# A nanobody against a Flavobacteriaceae nuclear transport factor 2 family protein

The surface this nanobody covers is mostly helical. On one side, a short loop flanked by helical residues presents charged side chains and exposed backbone. Beside it lies a helix face that mixes polar and hydrophobic residues. Both belong to the target, a nuclear transport factor 2 family protein from Flavobacteriaceae. Every structure and every shift in binding described here comes from computation, and none has been checked by measurement.

Target sequence: MLSTVLLLAVLACKESNEIDFDKEKQAILKLHKAQRDYHFDKDSIAFANQLSNQFISVNKGEIKKPERSHTISRYHNYFSSVEFLKWDDISDPVIRFSNDGSMAYTIVDKIVEVSNKAIEGSLSKDKTHFAWTAIYKKYGNEWKIDCVTSTNKPVKD

Starting nanobody: QVQLVESGGGLVQAGDSLRLSCAASGRTDSIAFMAWFRQAPGKEREFVAAIFWGGDSTYYADSVRGRFTISKDNAKNTVNLRMNSLKSEDTAIYYCAALVSSKLSLARRPEAYNYWGQGTQVTVSS

Here is the predicted structure of the unmutated complex.
Amino acid sequence: MLSTVLLLAVLACKESNEIDFDKEKQAILKLHKAQRDYHFDKDSIAFANQLSNQFISVNKGEIKKPERSHTISRYHNYFSSVEFLKWDDISDPVIRFSNDGSMAYTIVDKIVEVSNKAIEGSLSKDKTHFAWTAIYKKYGNEWKIDCVTSTNKPVKD
Amino acid sequence: QVQLVESGGGLVQAGDSLRLSCAASGRTDSIAFMAWFRQAPGKEREFVAAIFWGGDSTYYADSVRGRFTISKDNAKNTVNLRMNSLKSEDTAIYYCAALVSSKLSLARRPEAYNYWGQGTQVTVSS
Repeated sequence: MLSTVLLLAVLACKESNEIDFDKEKQAILKLHKAQRDYHFDKDSIAFANQLSNQFISVNKGEIKKPERSHTISRYHNYFSSVEFLKWDDISDPVIRFSNDGSMAYTIVDKIVEVSNKAIEGSLSKDKTHFAWTAIYKKYGNEWKIDCVTSTNKPVKD
Repeated sequence: QVQLVESGGGLVQAGDSLRLSCAASGRTDSIAFMAWFRQAPGKEREFVAAIFWGGDSTYYADSVRGRFTISKDNAKNTVNLRMNSLKSEDTAIYYCAALVSSKLSLARRPEAYNYWGQGTQVTVSS
């Protein structure tokens, strides 16, 4: 009787202290989905706002820690040079959390198709298959992207 | 709040050059684009040129490309429009405007702009 009451009290305390990972998953998914809107709306500042002050980019054997102003300028220039035809998940992202809910990672499988405005007639289309890991860290009550490791390959049509 | 004050308008002959300036004051840290619009009598306000404040990217209406140059000085919070080879159809009130959104799709749209100057008259006589 006494051991049964103690067990129930312990279980109740653990449940009340648990992180709601379903809520945190929806928060990450909302940020993930918003990235598509930022590409089609060509919103460089809104995209840069998802990055932490500690952001690290890893791509093609390079490790970069770009300043916020450089990220904004680089994405603005990219956005002005193309039109997005596709910026779509091939499959749902994998979303996983650390046990203490302070960090998350996503595995993203993405197809990106653009037409280049810099080429006469804007007829050049490039389709690229991206696969990346995005590491999110929680700063206060906000998730920010702390690191992206990205790979890609061209897709012929 | 952001205040914008234009200067440099006037009467010139066709073929002449003119330089407009716009000084921004107040809470300017939120500005993503600065632009020039113009309005001729009886016409809608139309896009002339814009510059992205976070970089050096510039955008022009087709009717002014190659003749007009937009530039900025971030330290002085000013934007300039150098107008070369002026034509009678360039006659208008020129307005400086500021946009707080970095959405490039909005940069040419007058209804998207948050802050406006009072305008400066440019008159080009033949």

Residues are numbered sequentially along each chain, not by an antibody convention. The nanobody's CDR3 meets the target's loop region, Asp41 to Ile45, while CDR1 and CDR2 face the helical stretch from Ser69 to Ser80. Each mutant is compared with the parent sequence, meaning the best design so far.

Mutant 1. The Leu104→Ala variant should bind the target far less tightly than the parent sequence. In the parent, this CDR3 leucine rests against target Lys42 and Ser80, and its backbone forms a hydrogen bond with that of Lys42. With alanine, the complex can no longer be modelled reliably. Alanine keeps the same backbone groups, so the likely problem is the missing side chain bulk between the target's loop and helix.

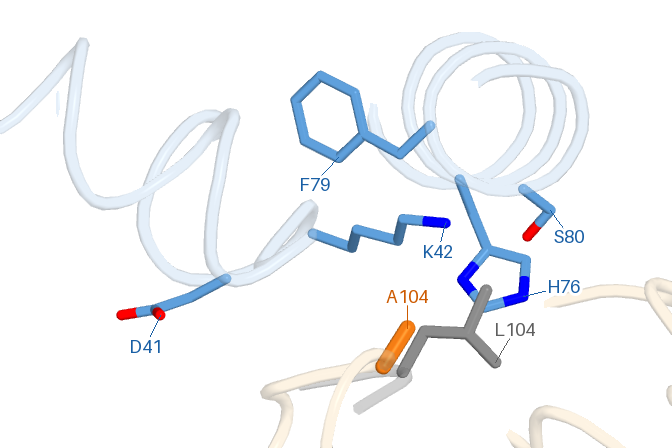
Leu104→Ala near target Asp41, Lys42, His76, Phe79 and Ser80, with the old side chain in gray, the new one in orange and target residues in blue. Each close-up shows one of several predicted models, with close polar atoms joined by dashes; the text follows the consensus of the predictions, so the two can differ.

Mutant 2. The predicted outcome of Ser102→Leu is a large loss of binding. The parent's serine, in CDR3, hydrogen-bonds to target Asp43 and to the backbone of Ser44 and Ile45, and also nestles against Ile45. The leucine mutant has no dependable binding arrangement. Leucine is larger and has no hydroxyl, so it probably crowds these polar groups while giving them nothing to bond with.

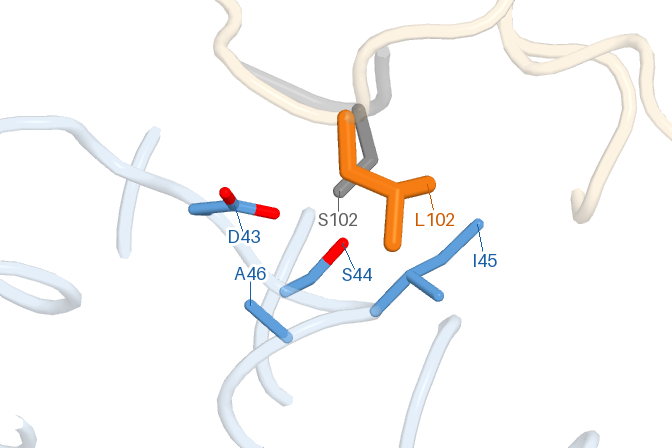
Ser102→Leu, laid onto the parent's pose, with target Asp43, Ser44, Ile45 and Ala46.

Mutant 3. Consider Ser57→Asn, which is predicted to hurt binding. Serine at this CDR2 position forms a hydrogen bond with target Asn77. Asparagine also bonds to Asn77 and adds contact with target His76, so the contacts do not explain the loss. Touching more of the target does not by itself make a better design.

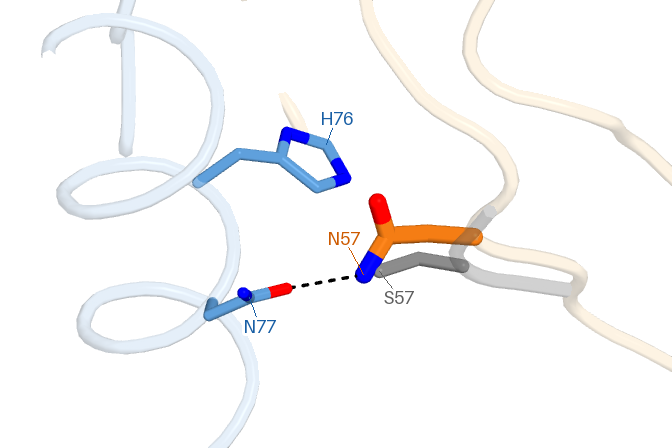
Ser57→Asn with target His76 and Asn77.

Mutant 4. The Leu104→His change seems, in the model, to hurt. Histidine retains leucine's contacts with target Lys42 and Ser80, reaches Phe79 and His76, and hydrogen-bonds to the latter. Its backbone bond shifts from Lys42 to Asp41. Meanwhile, nanobody Tyr59 gains a hydrogen bond to Ser80 but loses its close packing with His76 and Ser80. Histidine may supply some of the bulk that alanine lacks, at the price of disturbing a neighbor.

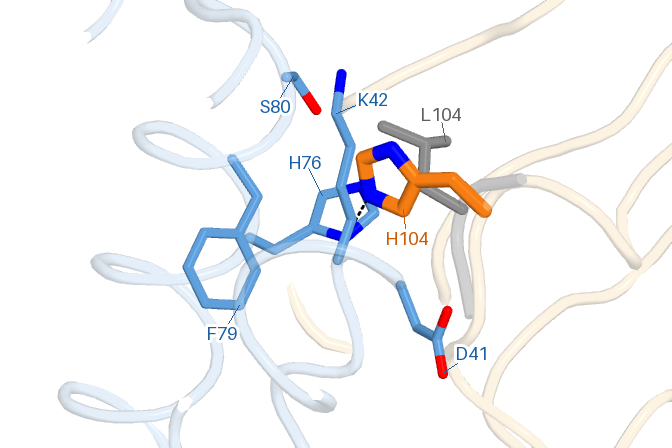
Leu104→His with target Asp41, Lys42, His76, Phe79 and Ser80.

Mutant 5. The Ser102→Pro variant is expected to bind much more weakly than the parent sequence. No trustworthy complex emerges to compare with serine's hydrogen bonds to target Asp43, Ser44 and Ile45. Proline has neither a hydroxyl nor a backbone NH, and its ring restricts the chain. Any of these could spoil the fit.

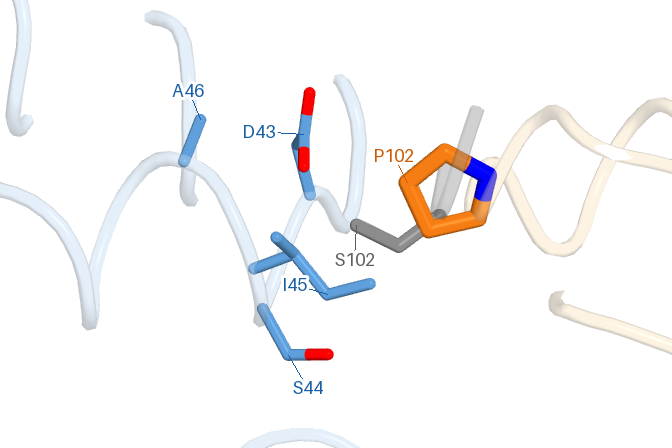
Ser102→Pro with target Asp43, Ser44, Ile45 and Ala46.

Mutant 6. For Ser101→Thr, the computed outcome is an improvement in binding. The CDR3 serine has no steady contact with the target, and threonine only grazes Asp43. The gains appear farther along the loop, where the backbone of nanobody Leu104 and its neighbor Ser105 now hydrogen-bond to the backbone of target Asp41. Threonine's branched side chain limits backbone freedom and may settle CDR3 into a better shape. This mutation joins the parent sequence.

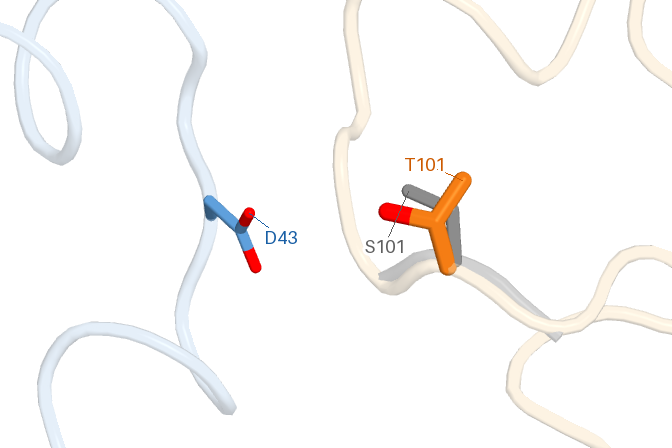
Ser101→Thr with target Asp43.

Mutant 7. Take Ser102→Val, which is predicted to hurt binding badly. Valine is fairly compact, yet the model finds no convincing way to seat this mutant. Its methyl groups cannot replace serine's hydrogen bonds to target Asp43 and the adjoining backbone, and its branch may also be too wide for the space.

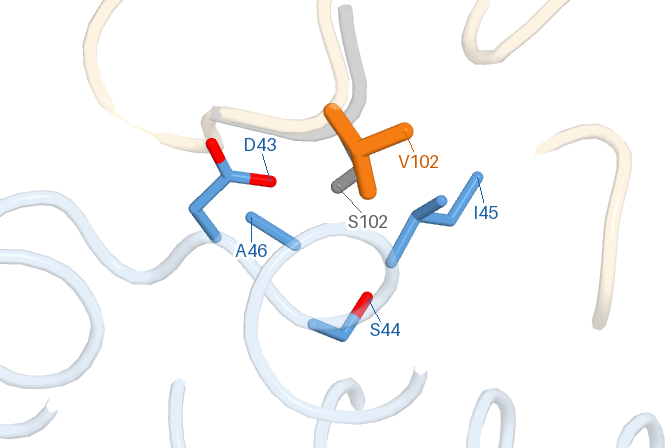
Ser102→Val, laid onto the parent's pose, with target Asp43, Ser44, Ile45 and Ala46.

Mutant 8. The Phe52→Thr change appears to do serious harm to predicted binding. In the parent, this CDR2 ring lies against target Ile72 and His76, whereas the mutant's placement on the target is uncertain. A broad aromatic face suits both an aliphatic side chain and a histidine ring. Threonine is presumably too short and polar to cover them.

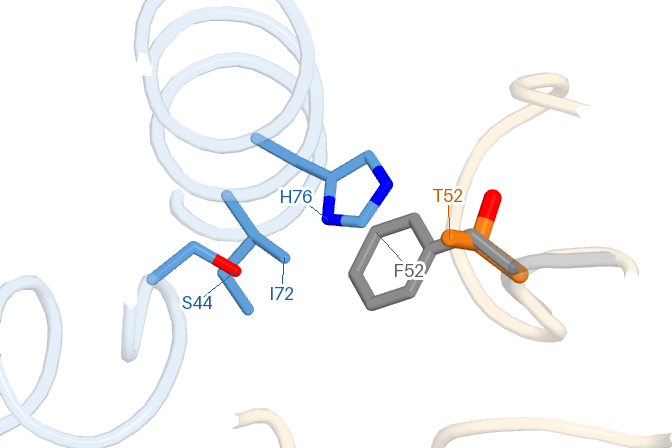
Phe52→Thr, laid onto the parent's pose, with target Ser44, Ile72 and His76.

Mutant 9. The Tyr59→Phe variant should bind far less tightly than the parent sequence. This CDR2 tyrosine hydrogen-bonds to target His76 and sits against both His76 and Ser80. Phenylalanine keeps only the packing with His76. Nanobody Ser57 picks up a hydrogen bond and packing with that histidine, while Ser105 loses its bond to target Asp41. The two rings differ only by a hydroxyl, which suggests that this group helps hold the interface in register.

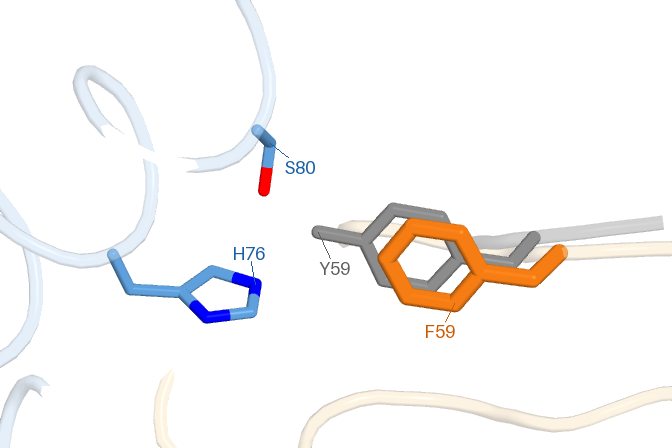
Tyr59→Phe with target His76 and Ser80.

Mutant 10. The predicted outcome of Ser102→Pro, now in the parent carrying Thr101, is a large loss. Serine's network with target Asp43, Ser44 and Ile45 again gives way to a complex that cannot be modelled with confidence. The neighboring threonine evidently does not compensate for what proline removes.

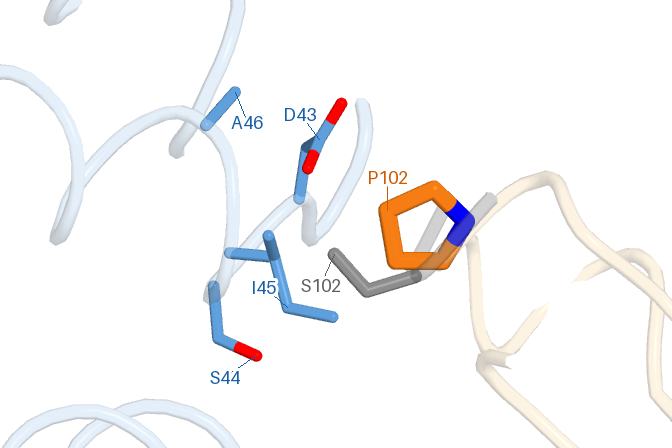
Ser102→Pro with target Asp43, Ser44, Ile45 and Ala46.

Mutant 11. Now consider Gly55→Pro, which hurts predicted binding. The CDR2 glycine only brushes target Ser73, and proline makes fuller contact with it. Over in CDR3, however, Leu104 loses its backbone hydrogen bond to target Asp41. Glycine can adopt backbone angles that proline cannot, so a strained CDR2 is a plausible cause, though the contacts alone do not settle it.

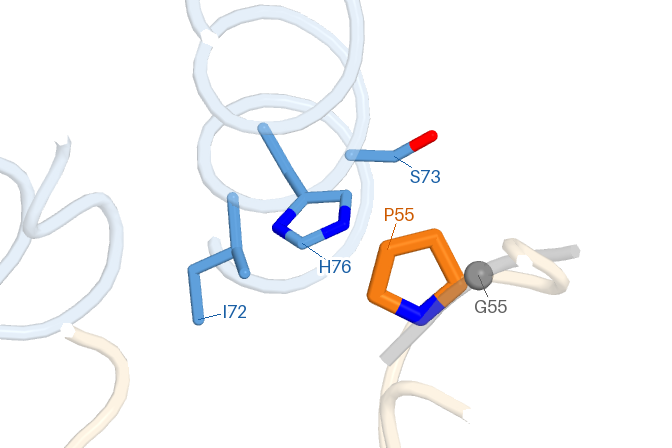
Gly55→Pro with target Ile72, Ser73 and His76.

Mutant 12. The Gly54→Phe change seems, by computation, to help. Glycine at this CDR2 position merely skims target Ser69 and Ser73. Phenylalanine lies against Ile45, Ser69 and Ile72, reaching from the helix face to the stretch that CDR3 holds. Covering the isoleucines with a hydrophobic ring probably accounts for the gain, which comes even though nanobody Ser105 loses its bond to target Asp41. Phe54 is carried forward alongside Thr101.

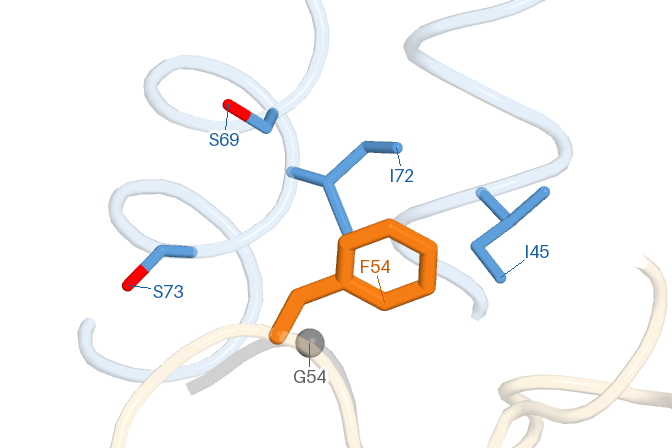
Gly54→Phe with target Ile45, Ser69, Ile72 and Ser73.

Mutant 13. The Ser102→Met variant is expected to bind much less tightly than the parent sequence. No credible complex is found for it. Methionine is flexible and unbranched, but it is long and a poor substitute for serine's hydroxyl beside target Asp43 and the backbone of Ser44 and Ile45. Flexibility alone does not seem to make a side chain acceptable here.

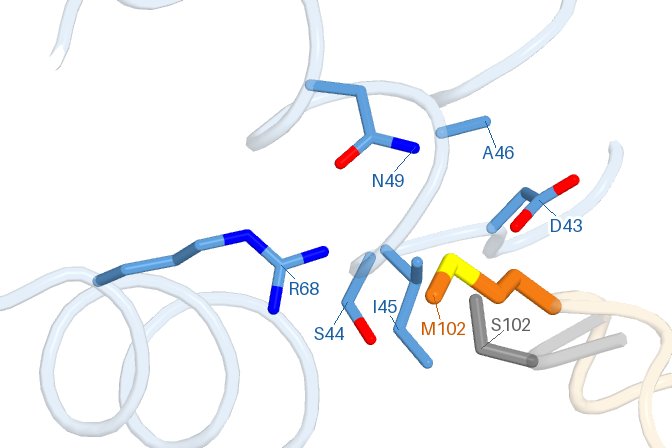
Ser102→Met, laid onto the parent's pose, with target Asp43, Ser44, Ile45, Ala46, Asn49 and Arg68.

Mutant 14. The computed outcome of Ser105→Gly is an improvement in binding. By now this CDR3 serine only grazes target Asp41, and glycine makes no steady contact. Nanobody Phe54 gains contact with target Ser73, while Leu104 gives up its backbone bond to Asp41. Glycine may let the loop relax and the nanobody seat better, but the contacts offer no clear explanation. They do suggest that the backbone bonds to Asp41 are dispensable. Gly105 enters the parent sequence.

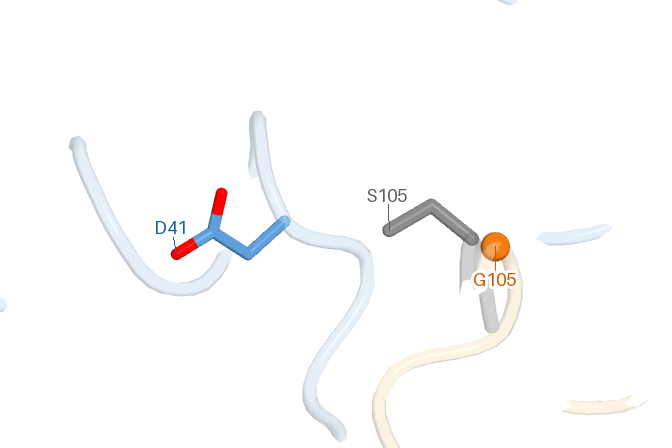
Ser105→Gly with target Asp41.

Mutant 15. Take Ser102→Lys, which is predicted to hurt binding severely. A positive charge near target Asp43 might look attractive, but the model cannot place this mutant reliably. Serine makes its hydrogen bonds close to its own backbone. Lysine carries its amine at the end of a long chain, probably well beyond the same partners.

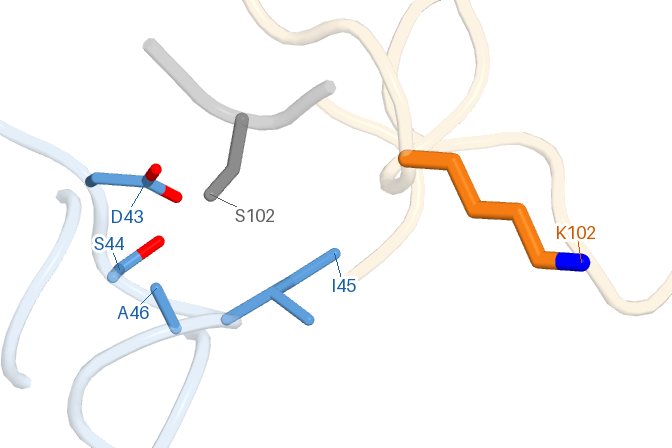
Ser102→Lys, laid onto the parent's pose, with target Asp43, Ser44, Ile45 and Ala46.

Mutant 16. The Ser102→Asn change seems to hurt predicted binding greatly. Asparagine is fairly small and can both donate and accept hydrogen bonds, yet it too leaves the complex uncertain. Polarity is apparently not enough. Together with leucine, proline, valine, methionine and lysine, it points to a tight site at target Asp43 to Ile45 that needs serine's size and hydroxyl geometry.

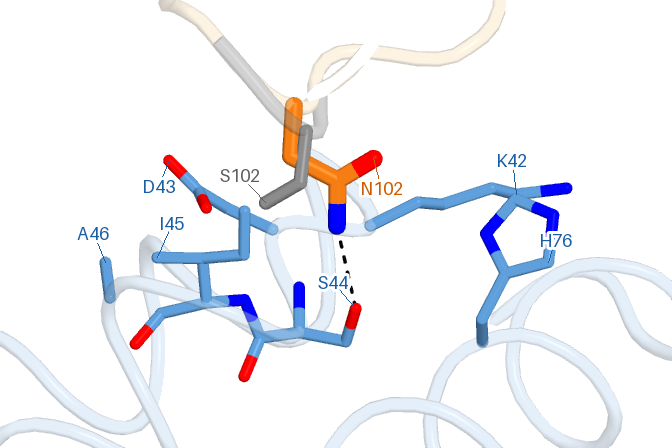
Ser102→Asn with target Lys42, Asp43, Ser44, Ile45, Ala46 and His76.

Mutant 17. The Lys103→Arg variant should bind about as well as the parent sequence. Both side chains lie along target Asp41 and Asp43 from CDR3. Arginine adds a salt bridge to Asp41, which lysine makes in the starting design but not in this parent. Surface salt bridges compete with water and often yield little, which may explain the even result. The parent keeps Lys103.

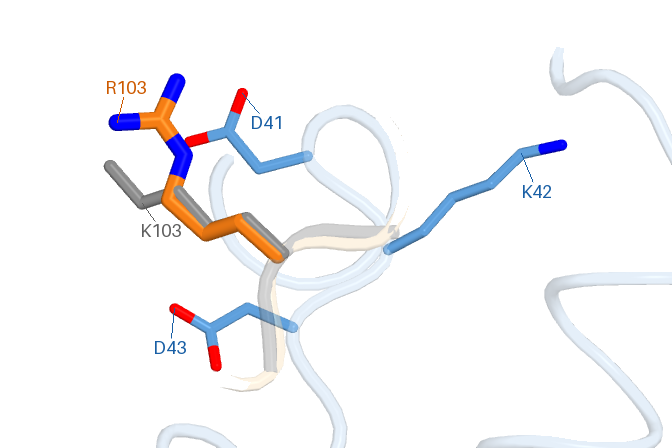
Lys103→Arg with target Asp41, Lys42 and Asp43.

The best design overall is Gly54→Phe + Ser101→Thr + Ser105→Gly. It is predicted to bind far better than the starting nanobody, and its interface is modelled with confidence.

Final nanobody: QVQLVESGGGLVQAGDSLRLSCAASGRTDSIAFMAWFRQAPGKEREFVAAIFWFGDSTYYADSVRGRFTISKDNAKNTVNLRMNSLKSEDTAIYYCAALVTSKLGLARRPEAYNYWGQGTQVTVSS

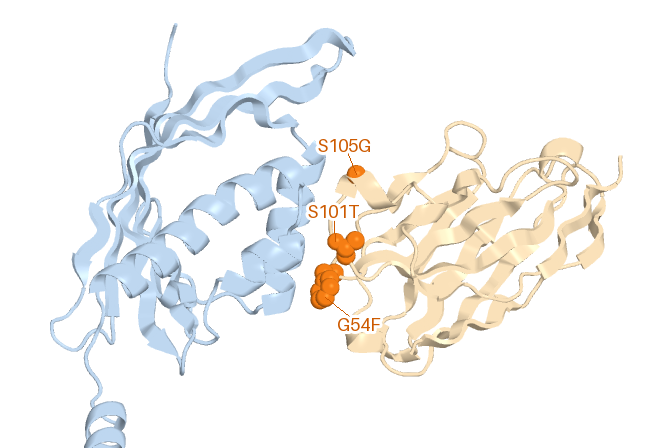
The whole final complex, with the target in pale blue, the nanobody in pale orange and the side chains changed by Gly54→Phe + Ser101→Thr + Ser105→Gly as orange spheres.

Against the target's loop region, the predictions favor serine at nanobody position 102, bonded to Asp43 and the backbone of Ser44 and Ile45. Every replacement tried there is strongly disfavored. Position 103 accepts lysine or arginine beside the target's aspartates, and position 104 does best with leucine between target Lys42 and Ser80. Thr101 and Gly105 are favored despite little or no direct contact, perhaps because they shape CDR3.

Against the helix face, the predictions favor aromatic side chains: nanobody Phe52 over target Ile72 and His76, Phe54 over Ile45, Ser69, Ile72 and Ser73, and Tyr59 with its hydrogen bond to His76. Phe33 in CDR1 also meets His76 but is untested. Nanobody Ser57 is preferred to asparagine opposite target Asn77. The changes to avoid are replacing Ser102, shrinking Phe52 or Leu104, removing Tyr59's hydroxyl, and placing histidine at 104 or proline at 55, even where the new side chain makes more contact.